# Reading a nanobody interface on UlaG

The surface covered here belongs to UlaG, a bacterial L-ascorbate-6-phosphate lactonase. It combines a loop rich in charges and exposed backbone, the helices and strand beside it, and a neighboring patch of acidic and hydrophobic side chains. The binder is a nanobody, numbered sequentially along its chain rather than by an antibody convention. All structures and binding outcomes are computed, not measured, and may be mistaken.

Target sequence: MSKIQEITRESWILSTFPEWGTWLNEEIEQEVVPEGNFAMWWLGCVGVWIKTPGGANLCMDLWCGRGKSTKKVKDMVRGHQMANMAGVRKLQPNLRAAPMVLDPFAINEVDFILASHYHSDHIDVNVAAAIVNNPKLDHVKFVGPWHCAELWKNGVCLKSVLLL

Starting nanobody: EVQLQASGGGLVQAGGSLRLSCAASRSIIRDNAMGWYRQAPGKQRELVASIRQYGIEYYPDSVKGRFAISRDNAENTVYLQMNSLKPEDTAVYYCNTRGPAGREFWGQGTQVTVSS

Modelled complex:
């Protein structure tokens, strides 16, 4: 398990090769939601961003990790549910089935990081690092079932003070 | 509506210690982010310590190792222990809490003066 304190935007870029820059981050930030409505963005995989008229931002199941790697040449296809859902008959080498559309290190405002369950593509260490290591985001709360809470606590508890 | 009251400031010699208190008017400090800021004359207000969900603390390099934030949920109070004080620590110190949608609640400041 990686120490959350050691994950930076650069290490994240070098490990995941993100595709979209920050344009969706900027769109979400600039959106003003009229009273009586909410705005919603699909973040790929199962991630959803919701913004309310009062300006509250909820981010559920954001996944900013690398795609599944194959162990062998014959395993270089995306062979699980994402490929099945997309109807792909001939798979490309192992890449993310859903593009990475959001830069977690460019999140300037969010109120809640929600996880529906504990699998790593719903509770992502890179998202946690981006939030925890940004002092402007110290108000952000992580919300999820008990196992998700334990994973967040264990990830941030590895922030222990090493010898001075 | 939340009211915060910062106290504990005063005059202290360089190398000394001081403990600031921030009392909240209601029970909000357990899971909410609480922060200490300071502002010297002619300078912008700067964060010097914060504590958030799961007890995670943050300190800028200028005070790391010298300042310690803590909270007492039974007393609805957040503390700032300031050790090895330097003249450049002289400022008005403020506490705050931050909530969803950019809401901020600030306490009144308390003056800390560190003499050489």
């Amino acid at each position: 398990m990686s120490k959350i304190q050691e994950i930076t935007r650069e290490s994240w870029i070098l490990s995941t090769f993100p595709e979209w820059g920050t344009w969706l981050n900027e769109e979400i930030e600039q959106e003003v939601v009229p009273e009586g409505n909410f705005a919603m963005w699909w973040l790929g995989c199962v991630g959803v961003w919701i913004k309310t008229p009062g300006g509250a931002n909820l981010c559920m199941d954001l996944w900013c990790g690398r795609g599944k790697s194959t162990k062998k040449v014959k395993d270089m296809v995306r062979g699980h549910q994402m490929a099945n859902m997309a109807g792909v008959r001939k798979l490309q080498p192992n890449l993310r089935a859903a593009p990475m559309v959001l830069d977690p290190f460019a999140i300037n405002e969010v109120d809640f990081i929600l996880a529906s369950h504990y699998h790593s593509d719903h509770i992502d260490v890179n998202v946690a690092a981006a939030i925890v290591n940004n002092p402007k985001l110290d108000h952000v709360k992580f919300v999820g079932p008990w196992h998700c809470a334990e994973l967040w606590k264990n990830g941030v508890c590895l922030k222990s003070v090493l010898l001075l | 509506e939340v009211q915060l009251q910062a106290s504990g400031g005063g005059l202290v010699q360089a190398g000394g210690s001081l403990r600031l208190s921030c009392a909240a008017s209601r029970s909000i400090i357990r899971d909410n982010a609480m922060g200490w800021y300071r502002q010297a004359p002619g300078k912008q207000r700067e964060l010097v310590a914060s504590i958030r969900q799961y007890g995670i603390e943050y300190y800028p390099d200028s005070v790391k190792g010298r300042f310690a934030i803590s909270r007492d949920n039974a007393e609805n109070t957040v503390y700032l222990q300031m050790n090895s004080l330097k003249p450049e620590d002289t400022a008005v110190y403020y506490c705050n809490t931050r909530g969803p949608a950019g809401r901020e609640f600030w306490g009144q400041g308390t003056q800390v003066t560190v003499s050489s």

At the start, the binder's CDR1 loop meets target Asp138, His139 and Lys141. CDR2 runs along the target from Ile131 to Phe142 and reaches the helix carrying Trp152. CDR3 touches target Asp138 and the patch around Ala56, Asp111 and Phe112. Each variant is built on the running best, and its changes carry forward only if it improves on that design.

## 1. Gln53Trp and Arg98His

In CDR2, Gln53 rests against target Lys141 and Phe142 and hydrogen-bonds to the latter's backbone. In CDR3, Arg98 forms a salt bridge with target Asp138. How do Gln53Trp and Arg98His affect binding strength?

Result: Predicted binding strength falls sharply. No reliable pose emerges. Histidine is short and mostly uncharged, so it probably cannot maintain the salt bridge, though the bulky tryptophan may also be responsible.

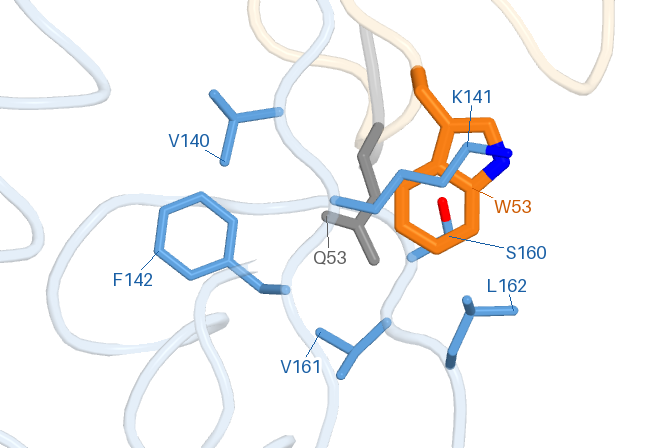
Gln53Trp near target Val140, Lys141 and Phe142, with the old side chain gray, the new one orange and target residues blue. Only one of the repeated predictions is pictured each time, with dashes for its possible hydrogen bonds; the text goes by what most predictions agree on, which may be fewer bonds.

## 2. Arg52Lys and Ala101Met

CDR2's Arg52 hydrogen-bonds to the backbone of target Ile131, Leu137, Asp138 and Val140. CDR3's Ala101 sits against target Gly55 and Ala56, its backbone bonded to target Asp111. Will this variant bind worse?

Result: Yes, far worse in the prediction. The model cannot place it with confidence. Lysine keeps the charge but lacks arginine's broad fan of hydrogen-bond donors, a plausible cause that cannot be separated from the methionine's effect.

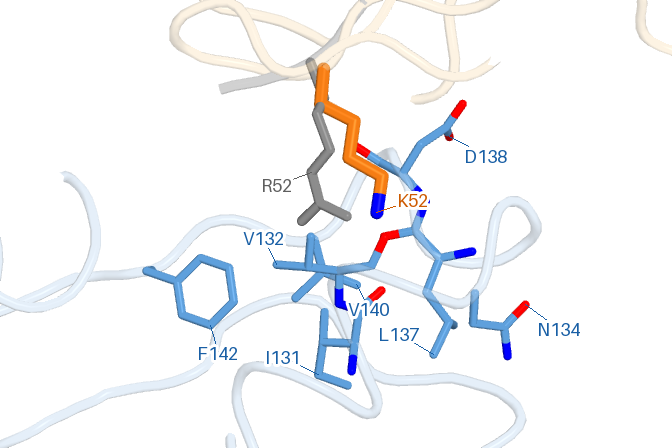
Arg52Lys, laid onto the earlier pose, beside target Ile131, Leu137, Asp138 and Val140.

## 3. Arg52Val and Pro100Ile

Arg52 ties into the target's loop backbone, while CDR3's Pro100 lies against target Asp111 and Phe112. Are these changes likely to reinforce the interaction?

Result: No, it is predicted to be badly undermined. The pose becomes uncertain. A valine side chain offers no hydrogen bonds, and removing proline may also make CDR3 floppier.

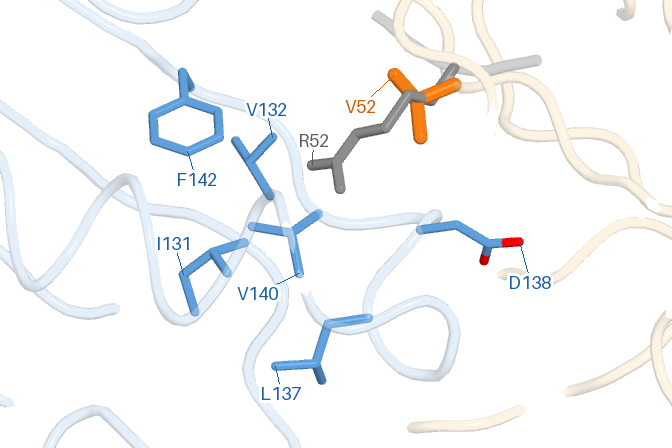
Arg52Val with target Ile131, Leu137, Asp138 and Val140.

## 4. Gln53Ser and Gly99Ile

Gln53 contacts target Lys141 and Phe142, whereas CDR3's Gly99 only grazes target Asp111 and His139. Tighter or looser after these changes?

Result: Looser, by prediction, so neither change is kept. Ser53 bonds to the backbone of target Val140 and, through its own backbone, to target Ser160, but gives up glutamine's contacts. Ile99 just brushes target Asp111.

The effects spread. Binder Asp31 gains a backbone bond to target Lys141, and Tyr54 gains contact with target Val132. Arg52 trades its backbone bonds to target Leu137 and Asp138 for one to Val132, and binder Ala33 leaves Asp138. The new contacts apparently fail to repay the weaker grip on that loop.

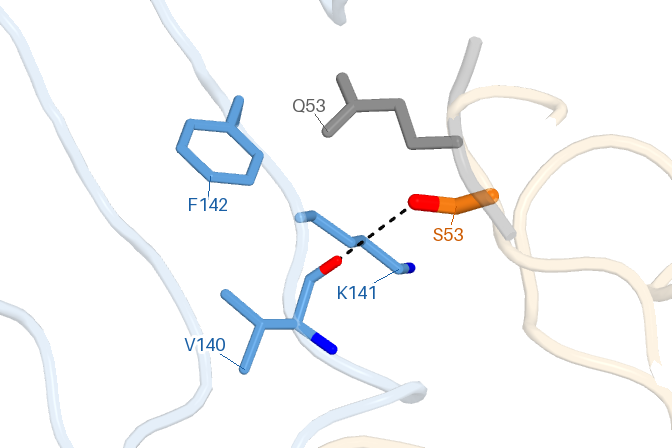
Gln53Ser beside target Val140, Lys141 and Phe142.

## 5. Arg98Asn and Ala101Asp

Arg98 pairs with target Asp138, and Ala101 lies by target Gly55, Ala56 and Asp111. Would you expect these changes to loosen the binder's hold?

Result: Yes, the modelled hold loosens greatly. No dependable complex is found. Asparagine cannot form a salt bridge, and aspartate brings a negative charge near target Asp111. Either could be costly on this acidic surface.

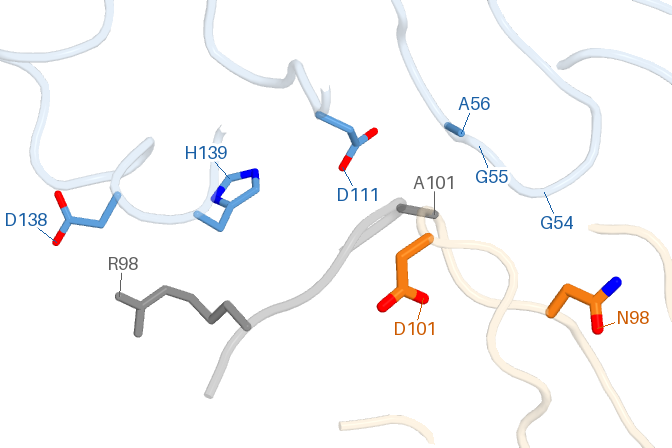
Arg98Asn and Ala101Asp with target Gly55, Ala56, Asp111 and Asp138.

## 6. Asp31Glu and Asn32Ser

In CDR1, Asp31 skims target Lys141 and Asn32 hydrogen-bonds to it. Suppose we introduce both changes: what happens to binding?

Result: Predicted binding drops steeply. The binder's placement is unresolved. Serine may be too short to reach the lysine, but that contact alone hardly explains so large a loss.

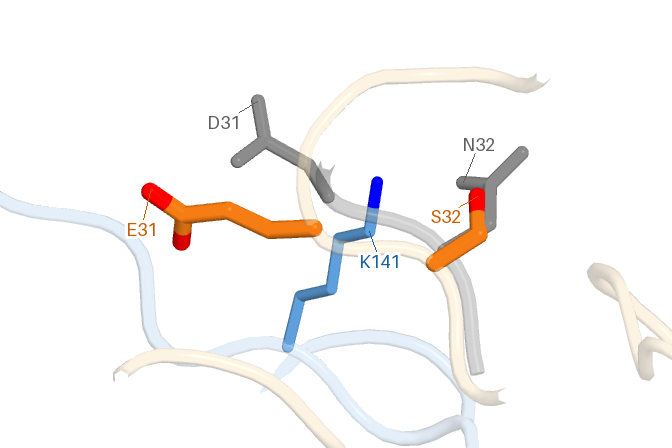
Asp31Glu and Asn32Ser next to target Lys141.

## 7. Arg52Met and Gly99Gln

Arg52 bonds to the target's backbone and leans on its Asp138, while Gly99 makes only glancing contact. What is the impact on binding strength?

Result: Computed binding strength decreases greatly. There is no trustworthy pose. Methionine offers length without hydrogen-bond donors. Together with the lysine and valine variants, this suggests that arginine's head group matters, although each carries a second change.

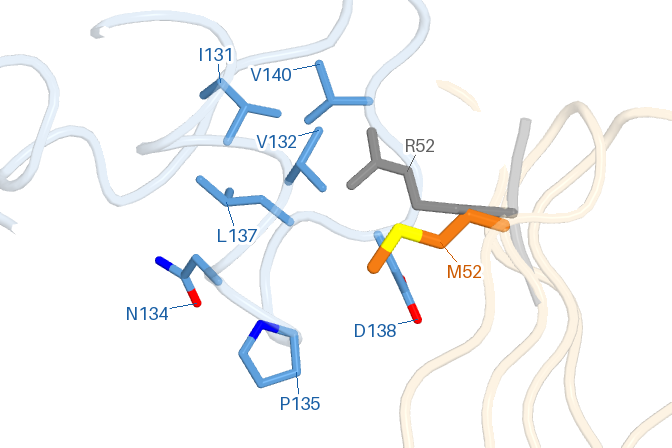
Arg52Met, overlaid on the earlier pose, among target Ile131, Leu137, Asp138 and Val140.

## 8. Ile56Tyr and Ala101Phe

CDR2's Ile56 nestles against target Val132 and Val156. Ala101 touches target Gly55 and Ala56 and bonds through its backbone to target Asp111. Is this variant going to bind worse?

Result: No, it is predicted to bind better, and it becomes the running best. Tyr56 keeps the contact with target Val132 and adds a hydrogen bond to the backbone of target Trp152. Phe101 spreads across target Ala56, Asp111 and Phe112 while preserving the backbone bond.

Binder Tyr54 now also meets target Phe142, and Pro100 meets target Lys141. In exchange, Ala33 loses target His139, and Arg52 its backbone bond to target Asp138. The rings probably cover nonpolar surface that the smaller residues leave open, but neither can claim the gain alone.

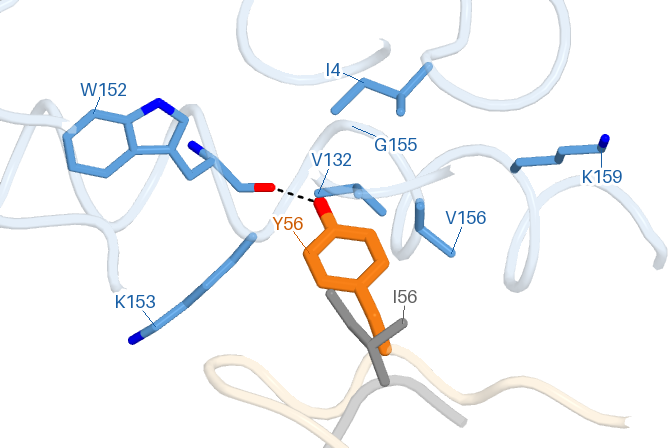
Ile56Tyr near target Val132, Trp152, Gly155 and Val156.

## 9. Gln53Ser and Tyr56Ile

Gln53 holds target Lys141 and Phe142, and Tyr56 links target Val132 with the Trp152 backbone. Is the interaction likely to be reinforced?

Result: No, the prediction is much weaker, and the running best stands. No clear pose survives. Each new residue has appeared in a well-defined complex before, so the cost may lie in giving up the glutamine and tyrosine contacts together.

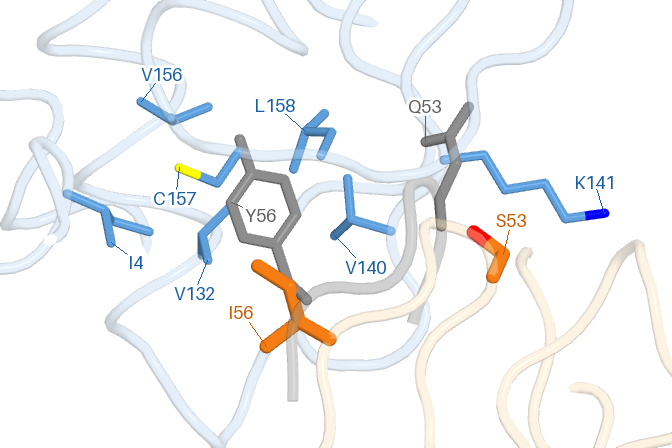
Gln53Ser and Tyr56Ile with target Val132, Val140, Lys141 and Val156.

## 10. Tyr56Val and Phe101Tyr

Tyr56 bonds to the target's Trp152 backbone, and Phe101 covers target Ala56, Asp111 and Phe112. Tighter or looser?

Result: Much looser, as modelled. The docking is unreliable. Valine cannot supply tyrosine's hydrogen bond, and the added hydroxyl at binder position 101 may lack room or a partner.

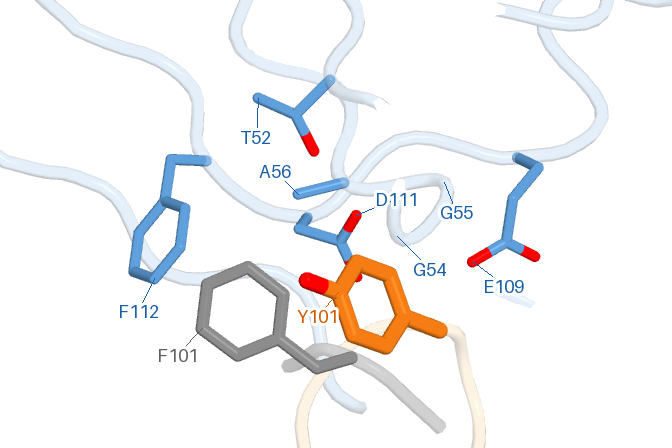
Phe101Tyr among target Gly55, Ala56, Glu109, Asp111 and Phe112.

## 11. Gln53Ala and Phe101Ile

Gln53 bonds to the target's Phe142 backbone, while Phe101 lies against target Ala56, Asp111 and Phe112. Would you expect the hold to loosen?

Result: Yes, it is predicted to loosen severely. The model settles on no convincing arrangement. Alanine removes a side-chain hydrogen bond, and branched isoleucine may fit the patch less well than a flat ring.

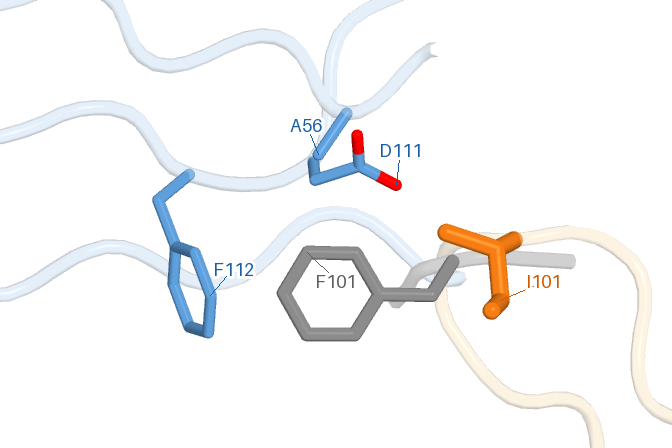
Phe101Ile, placed on the earlier pose, beside target Ala56, Asp111 and Phe112.

## 12. Tyr58Ile and Gly99Tyr

CDR2's Tyr58 rests on target Pro135, and Gly99 scarcely reaches target His139. What happens to binding with these changes?

Result: Expected binding decreases sharply. The complex is poorly defined. Aromatic rings stack well on proline, an interaction isoleucine cannot copy. A tyrosine at binder position 99 might also crowd CDR3.

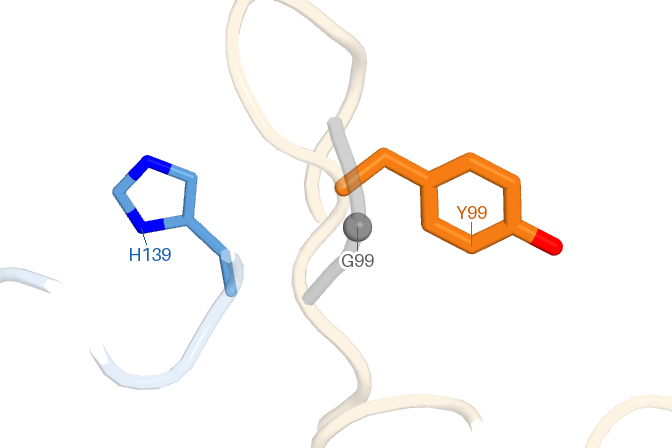
Gly99Tyr, superposed on the earlier pose, near target His139.

## 13. Tyr58Lys and Phe101Gln

Tyr58 covers target Pro135, and Phe101 covers the patch around target Phe112. How does binding strength respond?

Result: Predicted strength falls a long way. No credible pose results. Both changes replace rings with flexible polar chains, which probably suit these largely nonpolar contacts poorly.

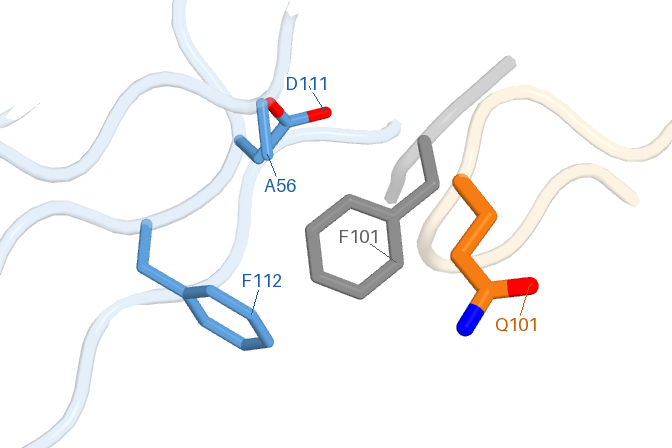
Phe101Gln, set on the earlier pose, with target Ala56, Asp111 and Phe112.

## 14. Tyr58His and Pro100Gly

Tyr58 contacts target Pro135, while Pro100 now touches target Asp111, Phe112 and Lys141. Will this variant bind worse?

Result: Yes, much worse by computation. Its position on the target is uncertain. Histidine offers a smaller, more polar ring, and glycine removes both proline's packing surface and its rigidity. Either may contribute.

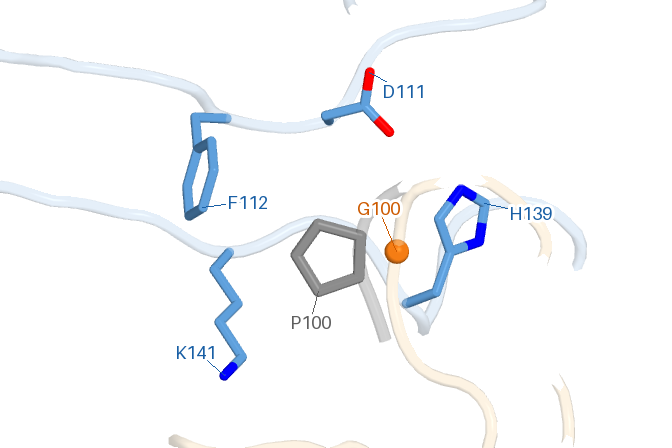
Pro100Gly, laid over the earlier pose, near target Asp111, Phe112 and Lys141.

## 15. Asp31Asn and Tyr58Thr

Asp31 lies at the fringe of target Lys141, and Tyr58 sits on target Pro135. Are these changes likely to reinforce the interaction?

Result: No, the modelled interaction is greatly undermined. Again the pose is in doubt. Losing the ring is the common thread among the Tyr58 variants, though neutralizing Asp31 could also weaken attraction to the lysine.

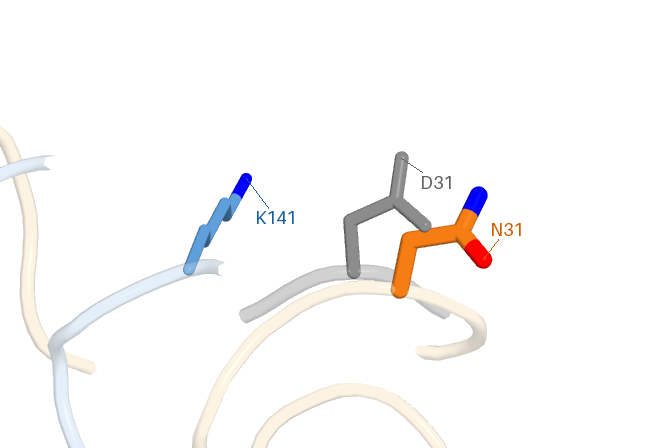
Asp31Asn, shown on the earlier pose, beside target Lys141.

## 16. Gly99Leu and Gly102His

Both glycines are in CDR3, where Gly99 grazes target His139 and Gly102 grazes target Asp111. Tighter or looser?

Result: Tighter, in the prediction, and both changes are kept. His102 packs against target Glu109, while Leu99 still only brushes target His139. The added contact is a plausible source of the gain. Replacing glycines may also steady the loop, but earlier variants at position 99 all lose ground, and neither change is tested alone.

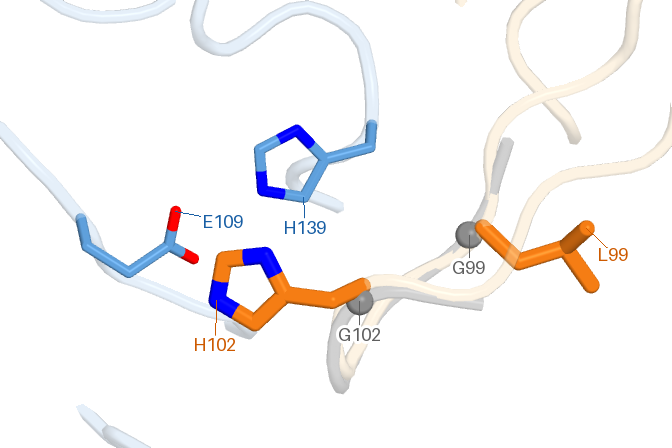
Gly99Leu and Gly102His with target Glu109 and His139.

## The best design overall

The best design carries Ile56Tyr, Gly99Leu, Ala101Phe and Gly102His. It is predicted to bind far better than the start, with moderate confidence in the modelled interface.

Final nanobody: EVQLQASGGGLVQAGGSLRLSCAASRSIIRDNAMGWYRQAPGKQRELVASIRQYGYEYYPDSVKGRFAISRDNAENTVYLQMNSLKPEDTAVYYCNTRLPFHREFWGQGTQVTVSS

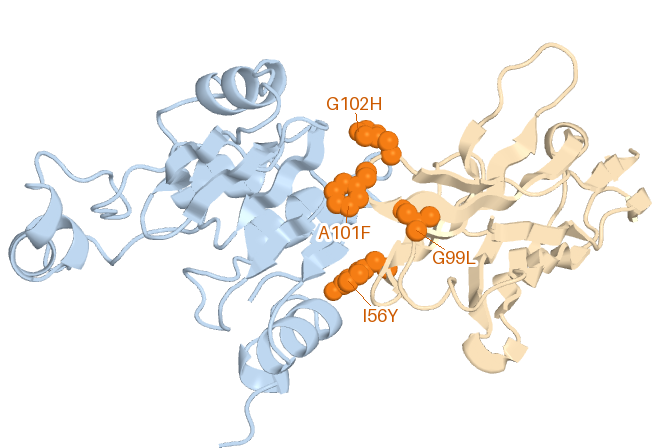
The final complex, with the target pale blue, the binder pale orange and the changed side chains as orange spheres.

## What does this target want?

The predictions favor keeping a polar core: binder Arg52 donating hydrogen bonds to the backbone of target Ile131, Leu137 and Val140, Arg98 pairing with target Asp138, Gln53 bonding to the target's Phe142 backbone, and Asn32 reaching target Lys141.

Around that core, they favor rings. Binder Tyr54 lies against target Phe142, Ala149, Trp152 and Lys153. Tyr56 rests on target Val132 and, in the final model, bonds to the backbone of target Trp152 and Gly155. Tyr58 covers target Pro135. In CDR3, rigid Pro100 and nonpolar Phe101 meet target Phe112, and His102 extends the interface to target Glu109. Leu99 is accommodated but makes little contact.

The predictions argue against replacing either arginine, swapping out Gln53 or Pro100, removing the tyrosines at 56 and 58, or putting an acidic or polar side chain at 101. Because every variant carries paired changes, these preferences remain inferences about the individual positions.